# Tuning a minibinder against FtsZ

The target is the cell division protein FtsZ from Bacteroidaceae.

Target sequence: MEDYGYLVNEHEIECFSHSSSTDELVIRVKEVLDKLGEDLLNSSIDFERFVMIIEYNSQNELMMNEMNPIHEFIVKFVKDKKMCWGLSQHDDIEGVKITLVASK

Starting minibinder: SRPVSAEQLRELLRKYGLENDPEAKEALEMIEEQDSEIARVFIYQLIFKKLGIDIEKVTVREGMKALEKEVKELEAQ

Here is the predicted structure of the unmutated complex.
């Protein structure tokens, strides 16, 4: 009986990832979040834990006003559930890339 | 390397008259319940708007550093 419940939770992990194709501030974030929202709505799994990784090019850093759509996304889809997130700077991406790892 | 705590943010919000702002309260709850760094940045945004700072011209990295400095200065008084 030892790790049965733990192993079940590990088997229901999904990774959703999208990249923007525009450099326009705020829109580059909303575009990706819309696709992530579609991924969550299309999933039959009621996820309980989330990790959001936001990657940006060092020449196009994430701006403070770009946090608004991210906050709205979290309120809408994550609400009272567990969430961690991080920012990562890269020289080899265009626009922004957001990865959402969701698990039960 | 230590993030600004929810209590430190509450004191800063009180300084700027935002302690009862519904969005600030929601963000503080997210920090306390979920340790949400995004909610910290959102609180910084609310404070910057109150100060008249153009958040369209501040990176997240710059904003976090500026607020961290202000919290330390507030506590040193």
């Amino acid at each position: 009986m030892e790790d049965y419940g733990y192993l079940v939770n590990e088997h229901e992990i999904e990774c959703f990832s999208h990249s923007s194709s525009t450099d326009e501030l705020v829109i580059r974030v909303k575009e990706v979040l819309d696709k992530l929202g579609e991924d969550l709505l299309n999933s039959s799994i009621d996820f309980e834990r989330f990790v959001m990784i936001i990657e940006y090019n060092s020449q196009n850093e994430l701006m403070m006003n770009e946090m608004n759509p991210i906050h709205e996304f979290i309120v809408k889809f994550v609400k009272d559930k567990k969430m961690c997130w991080g920012l990562s700077q890269h020289d080899d991406i265009e626009g922004v890339k957001i990865t959402l790892v969701a698990s039960k | 390397s230590r993030p600004v705590s929810a209590e430190q943010l509450r004191e800063l919000l009180r300084k700027y008259g935002l302690e009862n702002d519904p969005e600030a309260k929601e963000a503080l709850e997210m920090i306390e319940e979920q340790d949400s760094e995004i909610a910290r940045v959102f609180i910084y945004q609310l404070i910057f708007k109150k100060l008249g700072i153009d958040i369209e011209k501040v990176t997240v990295r710059e904003g976090m550093k500026a607020l961290e400095k202000e919290v330390k200065e507030l506590e040193a008084q």

Every structure below, and every gain, loss or lack of change, was computed rather than measured.

## Trial 1: E33P/I38V/Q45D/R61Q

In the starting binder, E33 sat near the target's like-charged D80, and I38 rested against target I70, I74 and W85. Binder Q45 hydrogen-bonded to target N68 and the M64 backbone, while binder R61 formed a salt bridge with target E61.

E33P/I38V/Q45D/R61Q was expected to weaken binding, so the start remained the working design. V38 kept its packing, but D45 only grazed the target and Q61 lost the salt bridge. The missing polar links are a plausible cause.

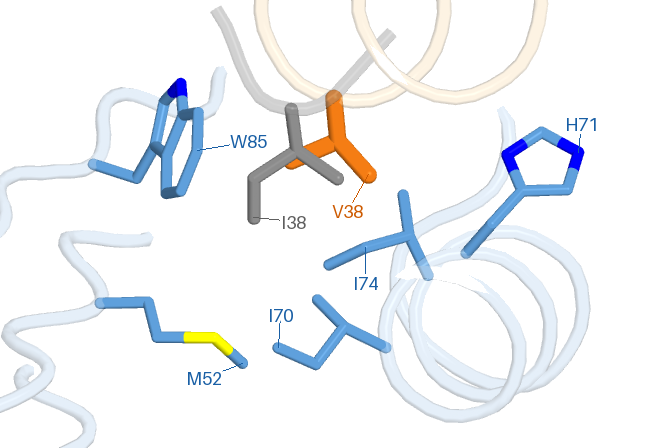
I38V beside target I70, H71, I74 and W85, with the old side chain in gray, the new one in orange and target residues in blue. Each close-up shows one of several predicted models, with close polar atoms joined by dashes; some don't hold up in repeat predictions, and the text doesn't count them.

## Trial 2: E37D/I38V/E56D/T59S

Binder E37 and I38 both touched target W85, E56 lay against target N65, and T59 met target E61 and M63. In silico, the set left affinity about the same, and it was not kept.

Those contacts survived, with V38 also reaching target M67 and D56 hydrogen-bonding to target N65. Shorter side chains of similar chemistry apparently did much the same job.

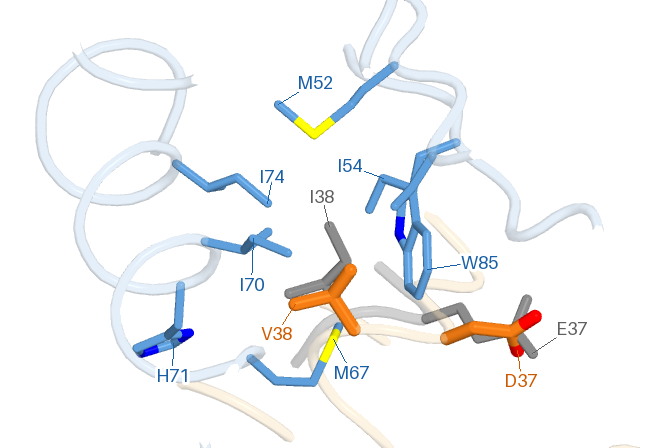
I38V and E37D with target M67, I70, I74 and W85.

## Trial 3: E26M/S36M/F42Q/E56W

Binder E26 brushed target H71 and V75, S36 had no stable partner, F42 leaned on target H71, and E56 on target N65. Given these substitutions, the binder was predicted to bind much as before, and they were dropped.

Q42 and W56 kept the same partners, and M36 reached target I74 and M83. However, binder Q34 lost its hydrogen bond to target K81, and E37 left target W85. Gains and losses may have cancelled.

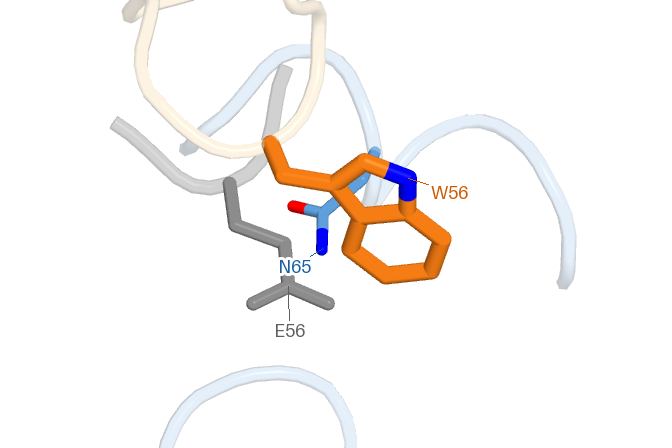
E56W beside target N65.

## Trial 4: E33H

Binder E33 placed a negative charge near target D80. E33H was expected to leave binding essentially as it was, and the working design stayed unchanged.

The histidine only skimmed D80, suggesting that relieving this repulsion was worth little on its own.

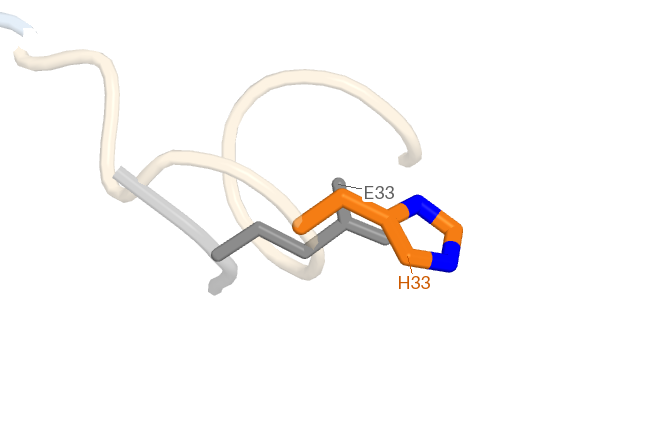
E33H, with no target residue near enough to draw.

## Trial 5: E23K

E23, in the binder's second helix, had no lasting target contact. In silico, E23K made no real difference to affinity and was set aside.

The lysine found no partner either, which probably explains the result. Binder Q34 merely traded a hydrogen bond to the target backbone at K79 for one at D80.

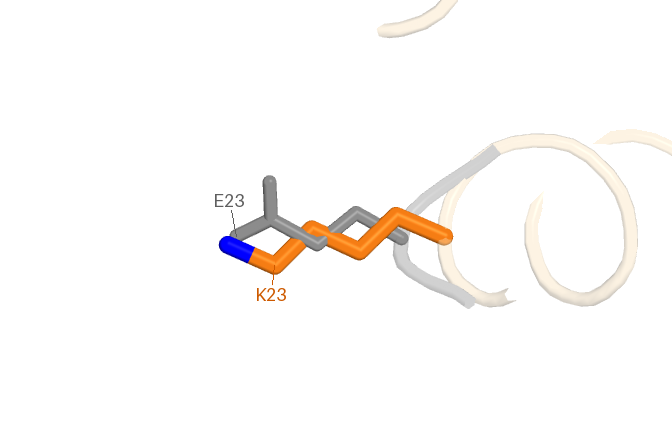
E23K, with no target residue in drawing range.

## Trial 6: E56L

Binder E56 lay in a loop against target N65. With E56L, the binder was predicted to bind worse, and the substitution was discarded.

Leucine still touched N65, while binder Q34 lost its hydrogen bond to the target's K81 backbone. That bond had also vanished in trial 3 at no net cost, so the contacts do not clearly explain the decline.

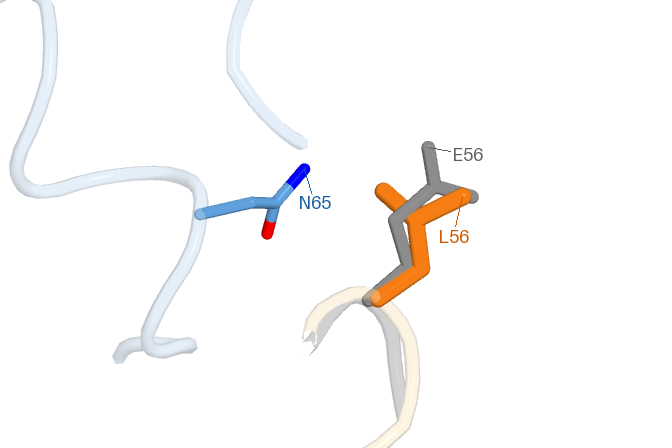
E56L next to target N65.

## Trial 7: E37F

E37, in the binder's third helix, rested on target W85. E37F was expected to leave binding roughly unchanged and was not adopted.

The phenylalanine met target L87 instead, while binder I38 lost target I74 and binder V41 lost target W85. The ring seems to have redistributed the packing without improving it.

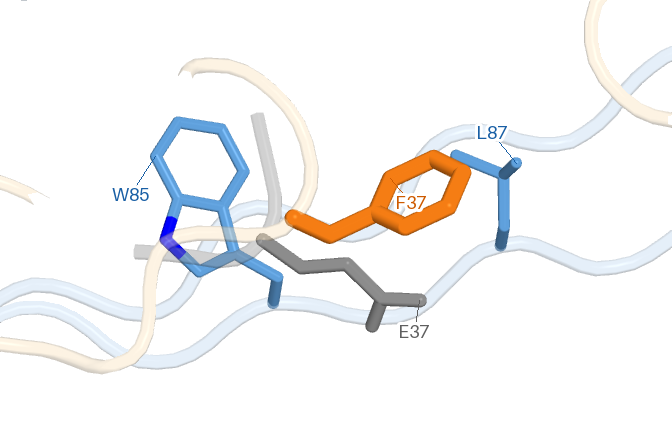
E37F with target W85 and L87.

## Trial 8: E37R/V41Y/I55Y/K57M

Binder E37 touched target W85, and V41 nestled among target M64, M67 and W85. Binder I55 shared a backbone hydrogen bond with target N65, and K57 grazed target M63. In silico, this combination lowered affinity sharply, and it was rejected.

No reliable binding arrangement emerged, so the new contacts are unknown. Tyrosine may be too bulky for V41's site, but that substitution was never isolated.

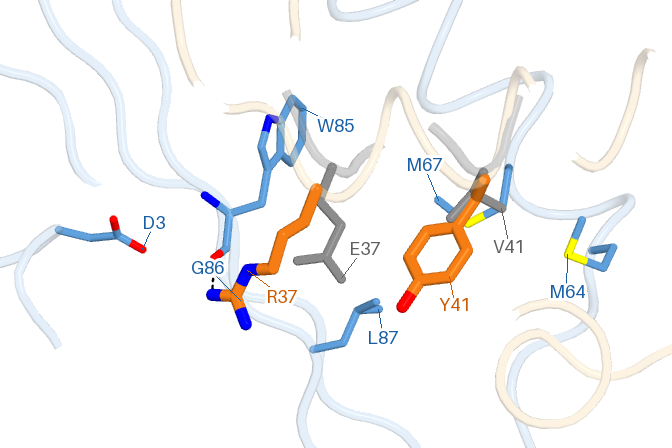
V41Y and E37R with target M64, M67, W85 and L87.

## Trial 9: Q45R

Q45, in the binder's third helix, hydrogen-bonded to target N68 and the M64 backbone. Given Q45R, the binder was predicted to bind better, and this became the working design.

Arginine kept the bond to target N68, bonded to the M67 backbone and lay against M64 and H71. Binder E23 and E26 also engaged target H71, although some contacts elsewhere loosened. Arginine's length probably let it combine packing with hydrogen bonding, where the short aspartate of trial 1 hardly reached.

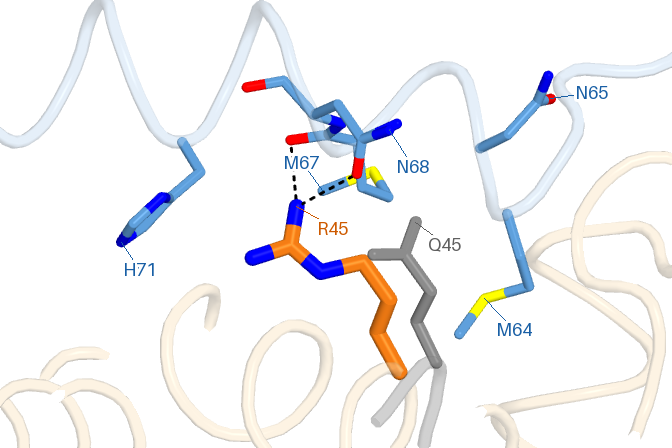
Q45R among target M64, M67, N68 and H71.

## Trial 10: Q34I

Binder loop residue Q34 now hydrogen-bonded to the target's D80 backbone and pressed against D80 and K81. Q34I was expected to weaken binding greatly and was not retained.

Isoleucine, whose side chain cannot hydrogen-bond, made only glancing contact with target K81, K82 and M83. Binder E26 and R45 also lost interactions with target H71. The loop had probably lost an anchor with nothing to replace it.

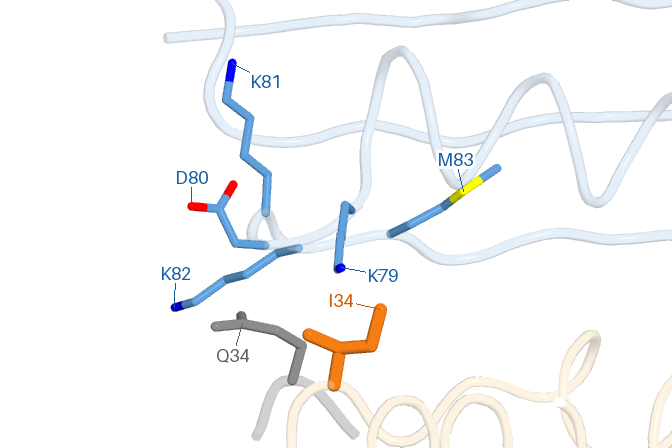
Q34I beside target K79 through M83.

## Trial 11: M30Q/E37R/E56N/V58L

Binder M30 lightly touched target I74 and K79, E37 skimmed target W85, and E56 met target N65. Binder V58 held target M64 through both packing and a backbone hydrogen bond. In silico, the set cut affinity steeply, leaving the working design in place.

N56 gained a hydrogen bond to target N65, but R37 had no stable partner and L58 kept only its backbone bond. Binder F42 also lost target I70 and I74. Poorer hydrophobic packing may be responsible.

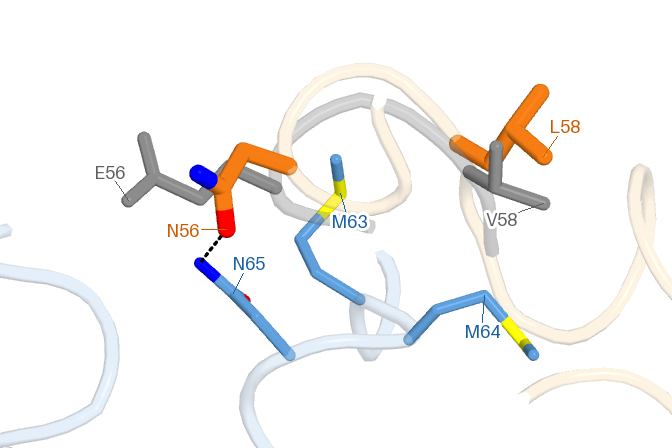
E56N and V58L with target M63, M64 and N65.

## Trial 12: E23K

With R45 present, binder E23 now rested on target H71. Given E23K in this setting, the binder was predicted to bind worse, and the substitution was left out.

K23 made no lasting contact, and binder F42 lost target M67, I70 and I74. Unlike in trial 5, position 23 had a contact to lose, which may account for the difference.

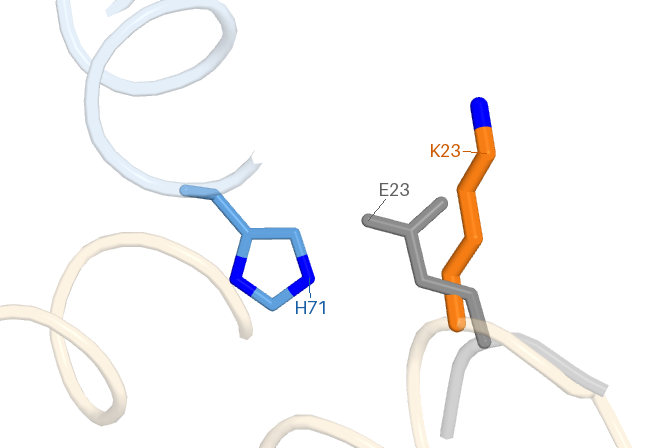
E23K near target H71.

## Trial 13: E23K/E33H/Q34I/I55T

Binder E23 touched target H71, E33 had no regular partner, Q34 held target D80 and K81, and I55 lay along target M64 and N65. The combination was expected to improve binding, and it became the working design.

K23 now formed a salt bridge with target E72 and a hydrogen bond with N68. H33 hydrogen-bonded to the target backbone at K79 and K81. I34 settled against target M83, whose backbone paired with binder D35, and T55 added a backbone bond to target M64.

None of E23K, E33H and Q34I had helped alone. Perhaps H33 took over the loop's polar anchoring and freed position 34 to be hydrophobic, but no single substitution can be credited.

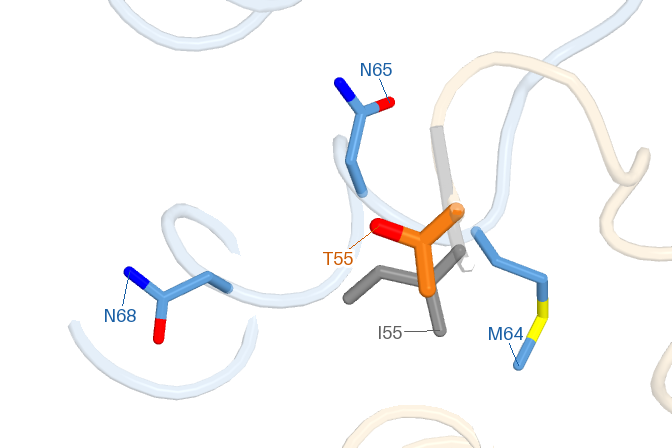
I55T with target M64, N65 and N68.

## Trial 14: Y44M

Y44, in the binder's third helix, scarcely reached target M64. In silico, Y44M raised affinity, and it was carried forward.

The methionine packed against M64. A flexible, nonpolar chain likely fitted around that target side chain better than a rigid ring could.

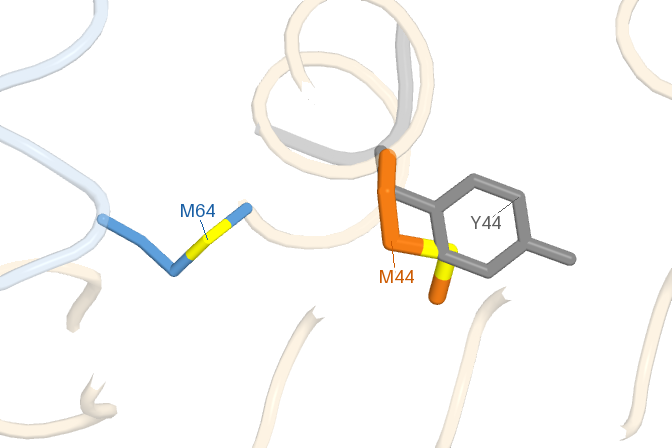
Y44M beside target M64.

## Trial 15: R2L/Q8T/R40Q/F48M

Binder F48 lay against target M64, while R2, Q8 and R40 had no persistent target contacts. With these substitutions, the binder was predicted to bind better, and all four joined the working design.

Among the new residues, only M48 consistently touched the target, again at M64. It may have fitted more comfortably, but the unchanged contacts leave the source of the gain unclear.

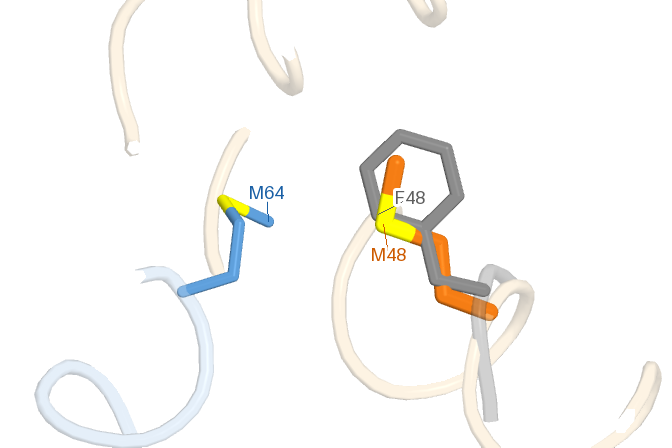
F48M beside target M64.

## Trial 16: M30Y/H33Y/D35S/V60I

Binder M30 touched target I74, H33 hydrogen-bonded to the target backbone at K79, K81 and M83, and D35 paired with the backbone of target M83. Binder V60 sat against target L62, M63, M64 and M67. The set was expected to weaken binding severely and was rejected.

Y30 gained a hydrogen bond to target H71, and I60 kept most of its contacts. But Y33 and S35 lost their hydrogen bonds, and binder K23 let go of target N68, H71 and E72. Losing these polar anchors probably outweighed the gain.

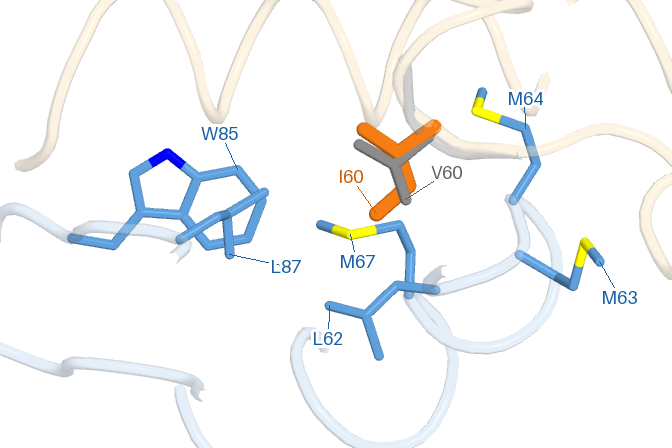
V60I among target L62, M63, M64 and M67.

## Trial 17: I31L

I31, in the binder's second helix, made no sustained contact with the target. In silico, I31L left affinity about the same, and it was not kept.

Leucine found no target partner either, so this conservative swap presumably had little to affect.

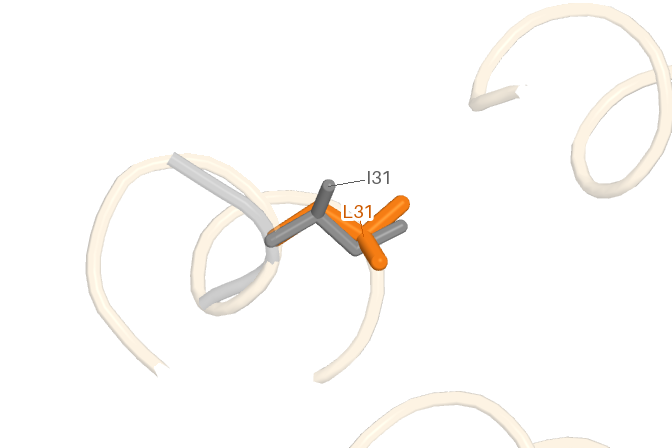
I31L, with no target residue close enough to show.

## What this target wants from a binder

The best design came from trial 15 and was predicted to bind far better than the start, with a confidently modelled interface. It carried R2L/Q8T/E23K/E33H/Q34I/R40Q/Y44M/Q45R/F48M/I55T.

Final sequence: SLPVSAETLRELLRKYGLENDPKAKEALEMIEHIDSEIAQVFIMRLIMKKLGIDTEKVTVREGMKALEKEVKELEAQ

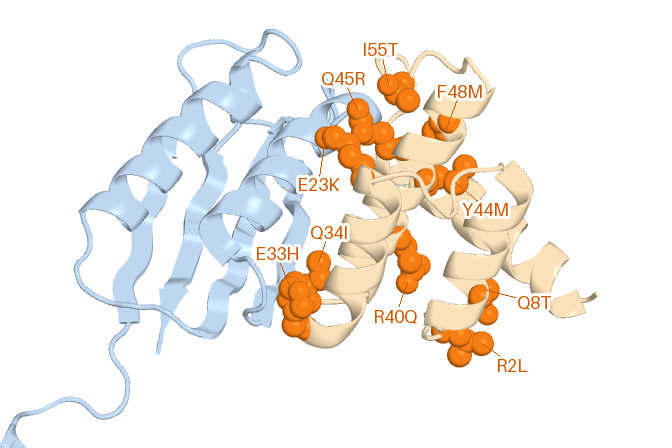
The final complex, with the target in pale blue, the binder in pale orange and side chains that differ from the start as orange spheres.

The predictions favor a hydrophobic center. Binder V41, M44, M48, V58 and V60 surrounded target M64, with methionine preferred over tyrosine at position 44. Binder I38 covered target W85, and F42 spanned target M67, I70, H71 and I74.

Around that center, they favor long, positively charged side chains: R45 for target N68, R61 for target E61 and, alongside the other trial 13 substitutions, K23 for target E72. Backbone pairing secured both edges, joining binder positions 55, 58 and 60 to target L62, M64 and N65, and positions 33 and 35 to target M83. The target's K79–K81 loop appears to need a hydrogen-bonding side chain, such as binder Q34 or H33.

The predictions argue against leaving that loop without a polar partner, and against leucine at binder position 56. Aspartate at 45, tyrosine at 41 and arginine at 37 are also suspect, though each appeared only in combinations. Above all, they favor judging substitutions in context, since E23K and Q34I each lowered predicted affinity when added singly to the Q45R design, yet both belonged to the best one.